The target is a DUF982 domain-containing protein from Mesorhizobium.

Target sequence: MTNKPFDRPITVDDPDVGRIEIASVREAMDYLSAVDWPFEDLLEKAIHTAEAALEGTCSTSDARDAFLKAARAANVVIFD

Starting nanobody, numbered sequentially along the chain: EVQLVESGGGLVQAGGSLRLSCVASGIDVDVNNMAWYRQPPGNERDWVATIIGEMLSYADSVKGRFTVSRDNAKNTLYLQMNSLEPEDTATYYCWDIRNRIWGQGTLVTVSS

Backbone model:
Amino acid sequence: MTNKPFDRPITVDDPDVGRIEIASVREAMDYLSAVDWPFEDLLEKAIHTAEAALEGTCSTSDARDAFLKAARAANVVIFD
Amino acid sequence: EVQLVESGGGLVQAGGSLRLSCVASGIDVDVNNMAWYRQPPGNERDWVATIIGEMLSYADSVKGRFTVSRDNAKNTLYLQMNSLEPEDTATYYCWDIRNRIWGQGTLVTVSS
């Protein structure tokens, strides 16, 4: 399995990328990899949790929560 | 070091179409994570569209009229602009999200 949708999408409003809807684990990984992040430990956890969700070793909710924690720490505006 | 060069701008009548190109060059350059912005005369730069991997997002004012695509073999990002309106008149810039680099811009003028 190469992608797992979230139960509901996350909309981010990021000055570097504009407004973008993130609706799956793969999309969250792509966004995390696209921008330069100030908090490397939260970024690493978000990416590792997303990889685990794609492999089926944790839930998509776990990946979604780790993504939100990293994004909020980076002061990205979130519409959850 | 990455450099971005936009082209394809020009004068077009309302209802017309243009295709803009943004060619990326430099060591280890790609066009996977890019955005288009525009600056209308006398105004601030406005977000137009973003492509991150396979994710596409568009400003409400251009949805259904503009399409972003890329050709990785040519390191080129495209903006297809259809049903152009005078309000689309602006200098259009591509933006490399990760490297935080702007292109030099290409002017689009839409006459009524």
């Amino acid at each position: 399995m190469t992608n797992k949708p979230f139960d509901r999408p996350i909309t981010v409003d990021d000055p570097d990328v504009g407004r973008i809807e993130i609706a799956s684990v793969r999309e969250a990984m792509d966004y995390l990899s696209a921008v330069d992040w100030p908090f490397e430990d939260l970024l690493e956890k978000a990416i590792h949790t997303a990889e685990a969700a794609l492999e089926g070793t944790c839930s998509t909710s776990d990946a979604r929560d780790a993504f939100l924690k990293a994004a909020r720490a980076a002061n990205v505006v979130i519409f959850d | 070091e990455v450099q971005l060069v936009e082209s394809g701008g020009g004068l077009v009548q309302a209802g017309g179409s243009l295709r803009l190109s943004c060619v990326a060059s430099g060591i280890d350059v790609d066009v996977n994570n890019m955005a288009w912005y525009r600056q209308p005369p006398g105004n601030e730069r406005d977000w137009v569209a973003t492509i991150i991997g396979e994710m596409l997002s568009y400003a409400d004012s251009v949805k259904g009229r503009f399409t972003v695509s890329r050709d990785n073999a040519k390191n080129t990002l495209y903006l297809q602009m259809n049903s152009l309106e005078p309000e689309d008149t602006a200098t259009y810039y591509c933006w490399d999200i990760r490297n935080r680099i702007w292109g030099q811009g290409t002017l689009v003028t839409v006459s009524s």

All structures and changes in binding here come from computation, not measurement.

## Step 1: G53R and S57E

With G53R and S57E, predicted binding comes out much weaker than for the baseline, the starting nanobody. In CDR2, Gly53 has no steady contact, while Ser57 hydrogen-bonds to the backbone of target Arg19 and touches Ile20. The variant has no reliable pose, so neither substitution can be singled out.

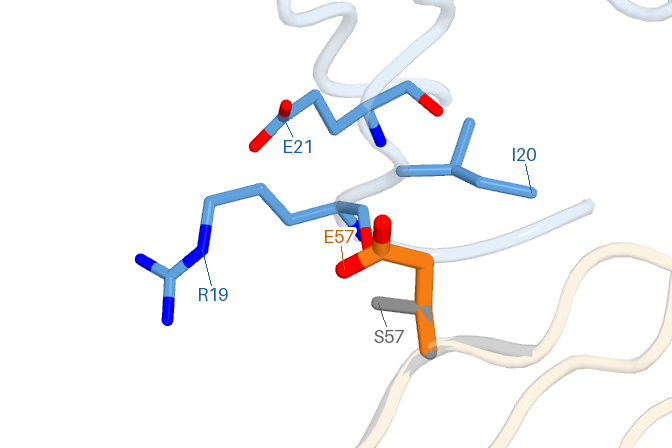
S57E overlaid on the baseline pose near target Arg19, Ile20 and Glu21, with the old side chain gray, the new one orange and target residues blue. The close-ups each come from a single predicted structure, whose polar contacts are dashed; only those that persist from model to model count as bonds in the text.

## Step 2: E54R, M55T and W95N

In the E54R, M55T and W95N variant, the modelled bond with the target is far weaker than in the baseline. Binder Glu54 makes no lasting contact, but Met55 in CDR2 rests against target Ile20, Glu27, Asp30 and Tyr31, and Trp95 in CDR3 hydrogen-bonds to the Asp16 backbone. No clear pose emerges, perhaps because smaller polar side chains cover too little surface.

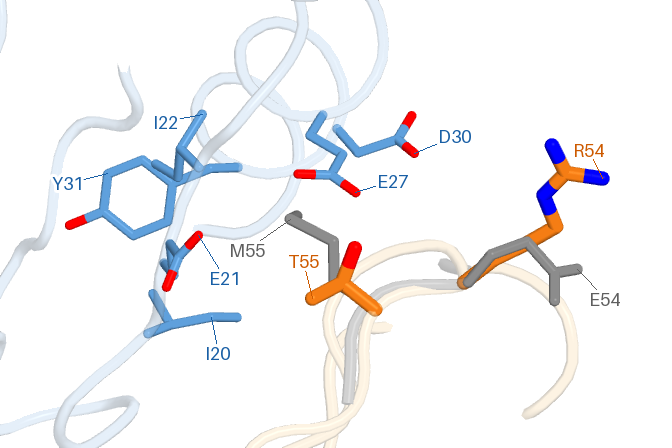
M55T and E54R overlaid on the baseline pose near target Ile20, Glu27, Asp30 and Tyr31.

## Step 3: M55L and I97R

Here M55L and I97R lower predicted binding, and the pose is uncertain. Binder Ile97 in CDR3 lies against target Val17 and Val35, so arginine may bring an unpaired charge to a nonpolar patch. Leucine keeps position 55 hydrophobic, but its branching could also matter.

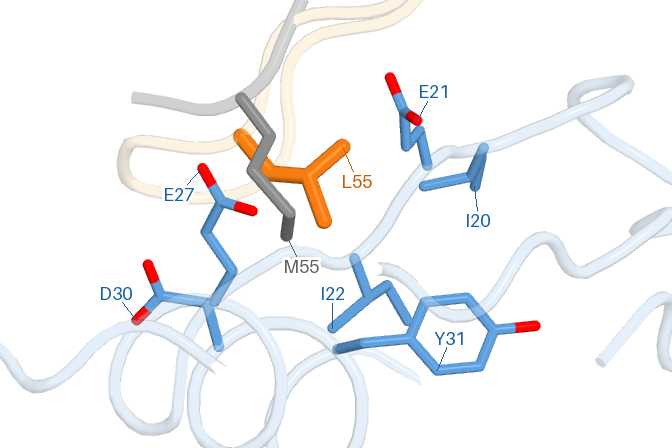
M55L near target Ile20, Glu27, Asp30 and Tyr31.

## Step 4: I52R, M55K and R100H

Computed binding under I52R, M55K and R100H is severely impaired, with no dependable pose. Binder Ile52 in CDR2 nestles among target Val17, Asp30, Tyr31 and Ala34, and Arg100 in CDR3 forms a salt bridge with Asp16. Despite nearby acidic residues, the new CDR2 charges may suit this partly nonpolar surface poorly, and mostly neutral histidine is unlikely to keep the bridge.

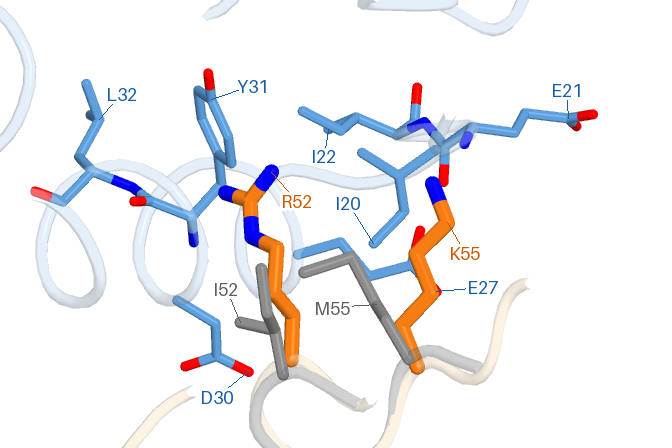
I52R and M55K overlaid on the baseline pose near target Ile20, Glu27, Asp30 and Tyr31.

## Step 5: T50E, S57T and R100T

With T50E, S57T and R100T introduced, predicted affinity falls sharply and the binder finds no settled position. Its Thr50 in CDR2 touches target Val17 and hydrogen-bonds to that residue's backbone. Glutamate may be too long or too charged here, while threonine at 100 cannot form the salt bridge with target Asp16.

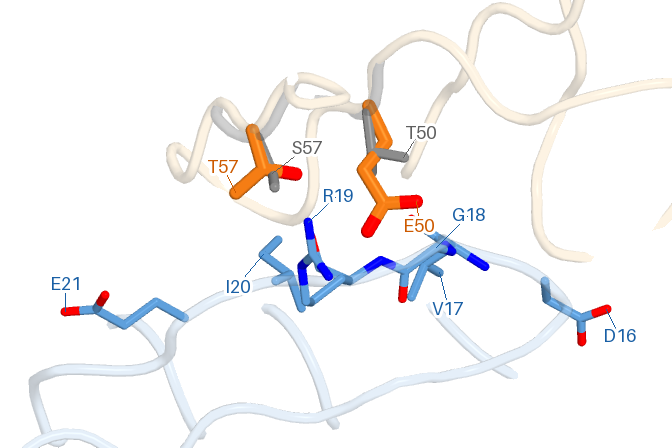
T50E and S57T overlaid on the baseline pose near target Val17, Gly18, Arg19 and Ile20.

## Step 6: M55H and W95N

With M55H and W95N, modelled binding comes out far weaker than for the baseline, without a trustworthy pose. As in step 2, the binder gives up both Met55 and Trp95. Their nonpolar bulk plausibly matters, though their separate shares are unknown.

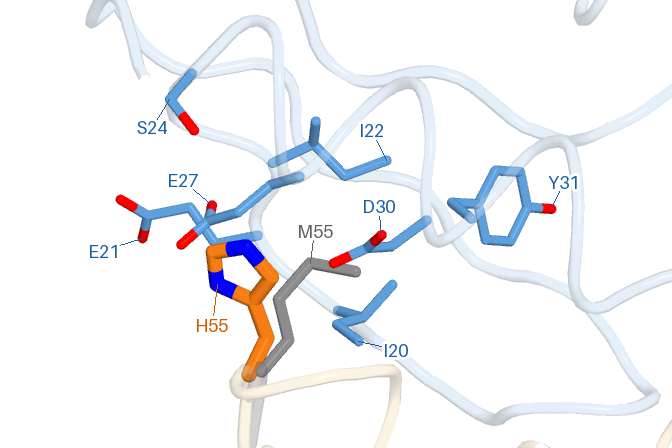
M55H overlaid on the baseline pose near target Ile20, Glu27, Asp30 and Tyr31.

## Step 7: I52L and S57T

In the I52L and S57T variant, the predicted bond with the target is weaker than in the baseline. Binder Thr57 keeps serine's contacts. Leu52 retains target Tyr31 and Ala34 but loses Val17 and Asp30, and binder Met55 leaves Ile20 and Tyr31. Together, these conservative substitutions appear to loosen CDR2 packing.

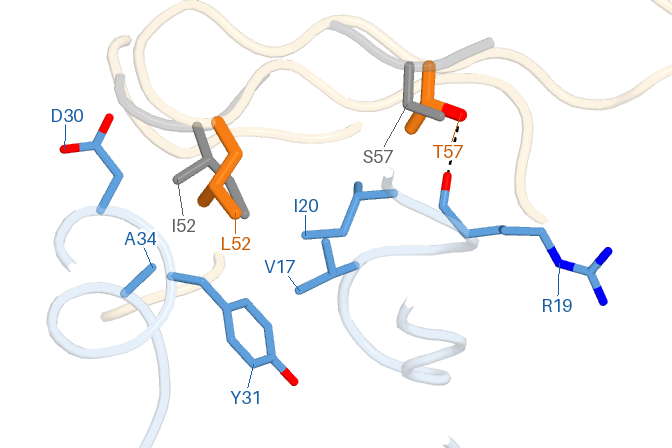
I52L and S57T near target Val17, Arg19, Ile20, Tyr31 and Ala34.

## Step 8: T50N

Here T50N keeps predicted binding about steady. Binder Asn50 still touches target Val17 and bonds to its backbone, suggesting that another small, neutral polar residue can serve. Elsewhere, framework Trp47 loses its packing against target Val17, and binder Ile52 loses Ala34. The baseline keeps Thr50.

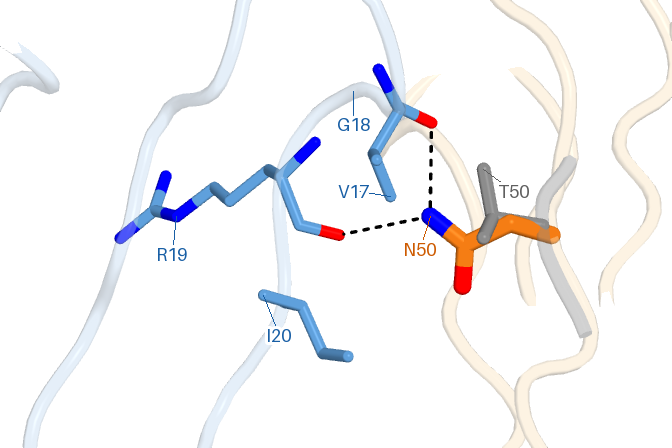
T50N near target Val17, Gly18, Arg19 and Ile20.

## Step 9: I52L and I97L

Modelled binding under I52L and I97L is impaired, and the pose is unresolved. Both binder isoleucines touch target Val17 in the baseline. Leucine is similarly hydrophobic, so the cost may come from changing shape at both sites at once.

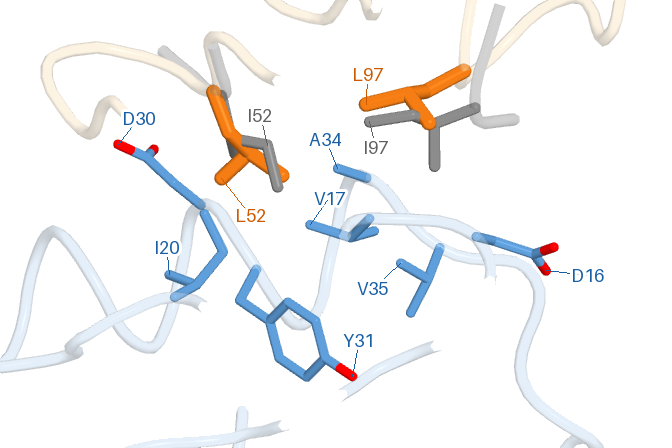
I52L and I97L near target Val17, Tyr31, Ala34 and Val35.

## Step 10: N33R

With N33R introduced, computed affinity falls. Arginine at this CDR1 position touches target Ala34 just as asparagine does, but binder Trp95 loses its hydrogen bond to the Asp16 backbone. The longer side chain may disturb CDR3 while gaining nothing itself.

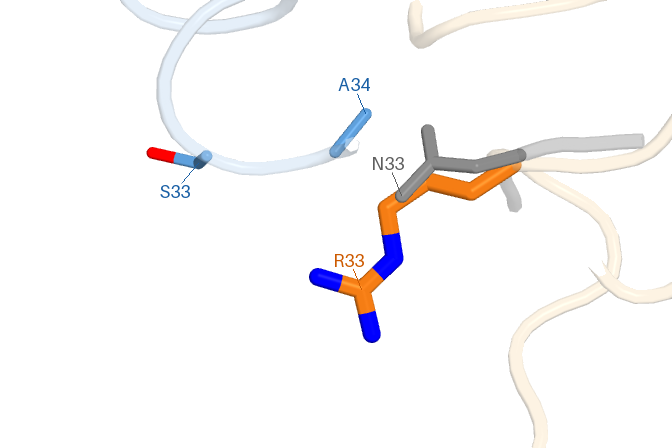
N33R near target Ser33 and Ala34.

## Step 11: I52T

With I52T, predicted binding comes out much weaker than for the baseline, and no convincing pose remains. Threonine keeps isoleucine's branching but is smaller and polar. This lone substitution suggests that target Val17, Tyr31 and Ala34 need a larger hydrophobic partner.

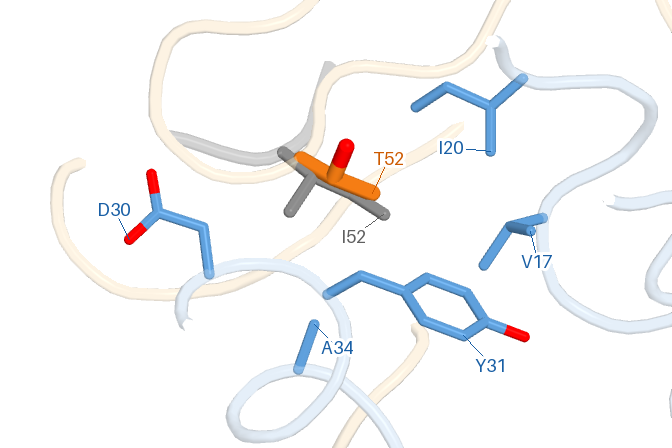
I52T overlaid on the baseline pose near target Val17, Asp30, Tyr31 and Ala34.

## Step 12: T50V, M55I and R98N

In the T50V, M55I and R98N variant, the computed bond with the target is far weaker than in the baseline. Valine removes the hydroxyl of binder Thr50, isoleucine stiffens position 55, and asparagine shortens CDR3's Arg98, which hydrogen-bonds to the backbone of target Ser33. With the pose in doubt, any of these could be responsible.

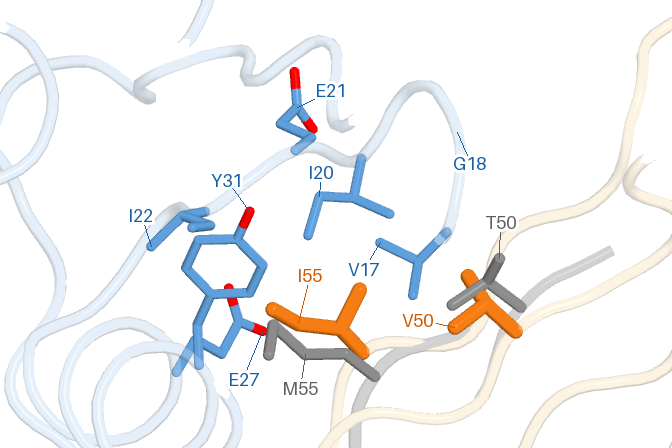
M55I and T50V near target Val17, Ile20, Glu27 and Tyr31.

## Step 13: G53H and S57W

Here G53H and S57W raise predicted binding. Binder His53 reaches target Asp30, while Trp57 spreads across Ile20, Glu21 and Glu27 and trades the backbone hydrogen bond at Arg19 for one at Glu21. Binder Trp47 gains packing against target Ile20, and Trp95 against Asp16, although Ile52 loses Val17 and Tyr31 and Met55 loses Ile20. The broader coverage seems to outweigh those losses, and both substitutions enter the baseline.

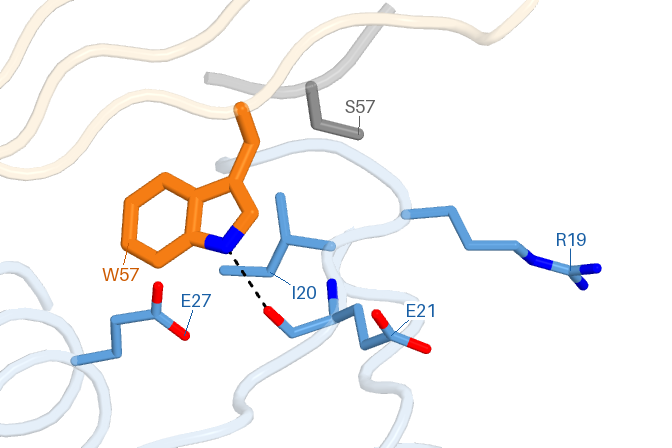
S57W near target Arg19, Ile20, Glu21 and Glu27.

## Step 14: N33Q, T50D and W57L

Predicted binding under N33Q, T50D and W57L is badly impaired relative to the new baseline. The binder lengthens its side chain beside target Ala34, places a charge near the Val17 backbone and loses the ring covering Ile20. No reliable pose is available to separate these effects.

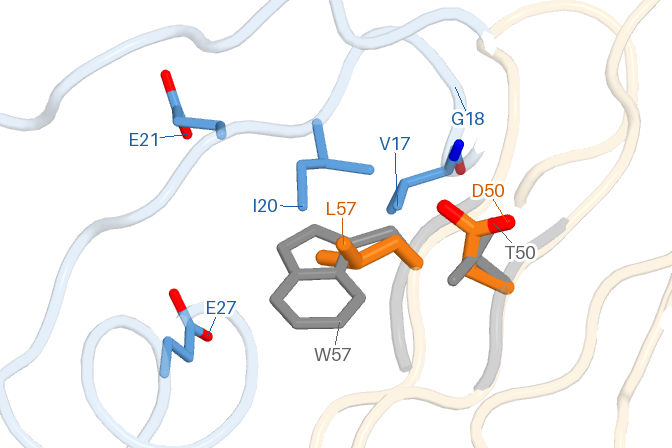
W57L and T50D overlaid on the baseline pose near target Val17, Ile20, Glu21 and Glu27.

## Step 15: W57L

With W57L introduced alone, modelled affinity falls steeply and the pose is uncertain, so this substitution could by itself account for step 14. Leucine lacks tryptophan's broad ring and its NH donor, which probably serve the contacts with target Ile20, Glu21 and Glu27.

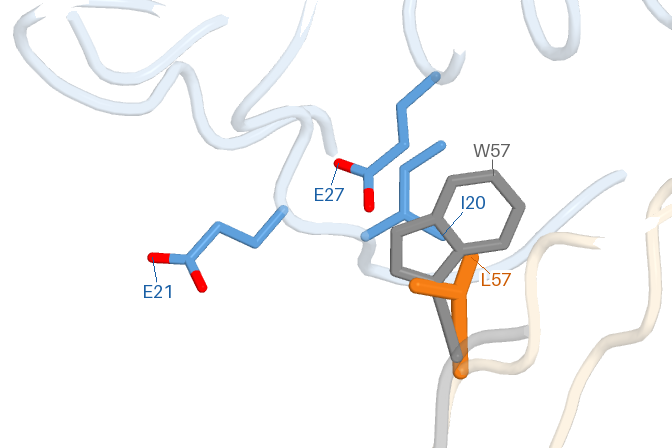
W57L near target Ile20, Glu21 and Glu27.

## Step 16: W57I

With W57I, computed binding comes out far weaker than for the baseline, again without a secure pose. Hydrophobicity alone seems insufficient at binder position 57. Serine and tryptophan both hydrogen-bond to the target backbone, which the side chains of isoleucine and leucine cannot do.

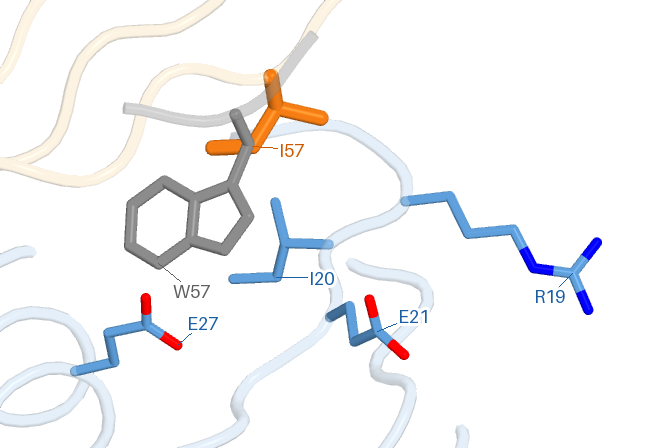
W57I near target Arg19, Ile20, Glu21 and Glu27.

## Step 17: V31L, N33D and I52L

In the V31L, N33D and I52L variant, the predicted bond with the target is stronger than in the baseline. In CDR1, Leu31 has no steady contact, like the valine it replaces, and Asp33 keeps touching target Ala34. Binder Leu52 adds target Tyr31 to Asp30 and Ala34, while Met55 loses Asp30. I52L also appears in the weaker variants of steps 7 and 9, so its value may depend on its neighbors, and no single substitution can take the credit. All three are carried forward.

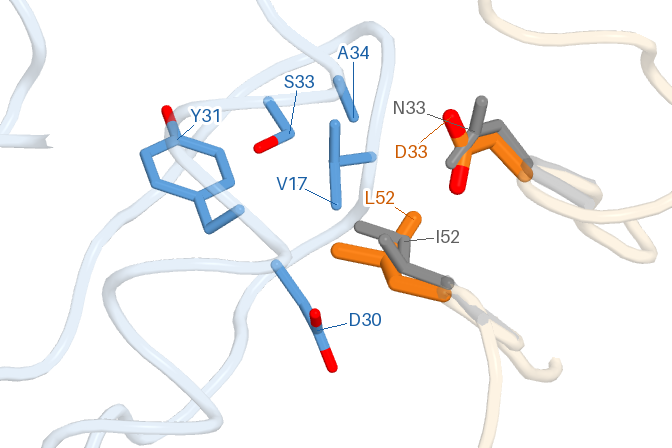
I52L and N33D near target Val17, Asp30, Tyr31 and Ala34.

## Step 18: D30S

Here D30S raises predicted binding and is kept. Neither aspartate nor serine at this CDR1 position contacts the target steadily, so the effect appears indirect. Binder Leu52 gains target Val17, and Arg98 forms a salt bridge with target Asp36, while binder Asp33 leaves Ala34. Removing a negative charge may ease the approach to an acidic target or let the loops resettle.

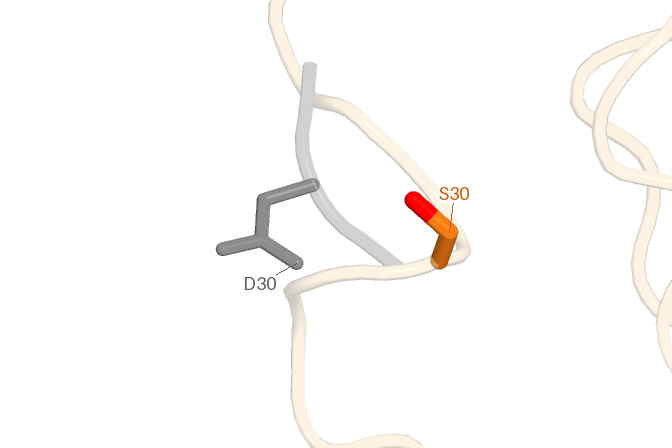
D30S with the previous binder overlaid on the new pose, and no target residue near enough to draw.

## What the predictions favor

The best design overall carries D30S, V31L, N33D, I52L, G53H and S57W. It is predicted to bind far better than the start, with a confidently modelled interface.

Final sequence: EVQLVESGGGLVQAGGSLRLSCVASGIDVSLNDMAWYRQPPGNERDWVATILHEMLWYADSVKGRFTVSRDNAKNTLYLQMNSLEPEDTATYYCWDIRNRIWGQGTLVTVSS

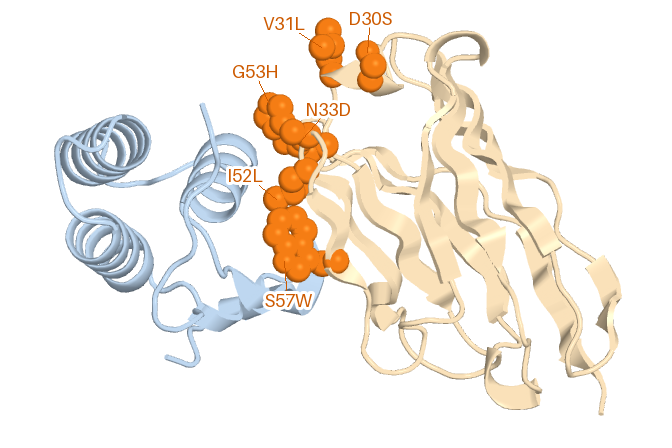
The final complex, with the target pale blue, the binder pale orange and side chains that differ from the start as orange spheres.

The predictions favor a binder that follows the target's exposed backbone with hydrogen bonds: framework Tyr37 to Pro15, Trp95 to Asp16, Trp47 and Thr50 to Val17, and Trp57 to Glu21. Binder position 57 does best with tryptophan, alongside His53, although that histidine has no steady contact in the final model. Position 50 suits a small, neutral polar side chain.

Nonpolar packing comes from leucine or isoleucine at binder position 52, against target Val17, Tyr31 and Ala34, and from Ile97 against Val17. Binder Met55 ends up against target Arg26 and Glu27; every variant replacing it fares worse, though always with other substitutions. Binder Arg100 and Arg98 supply positive charge for target Asp16 and Asp36, with Arg98 also bonding to the Ser33 backbone.

The clearest things to avoid in the binder are threonine at 52, leucine or isoleucine at 57, and arginine at 33, and serine is favored over aspartate at 30. More tentatively, the predictions disfavor charges at 50, 52 and 97, and the loss of Trp95 or either CDR3 arginine.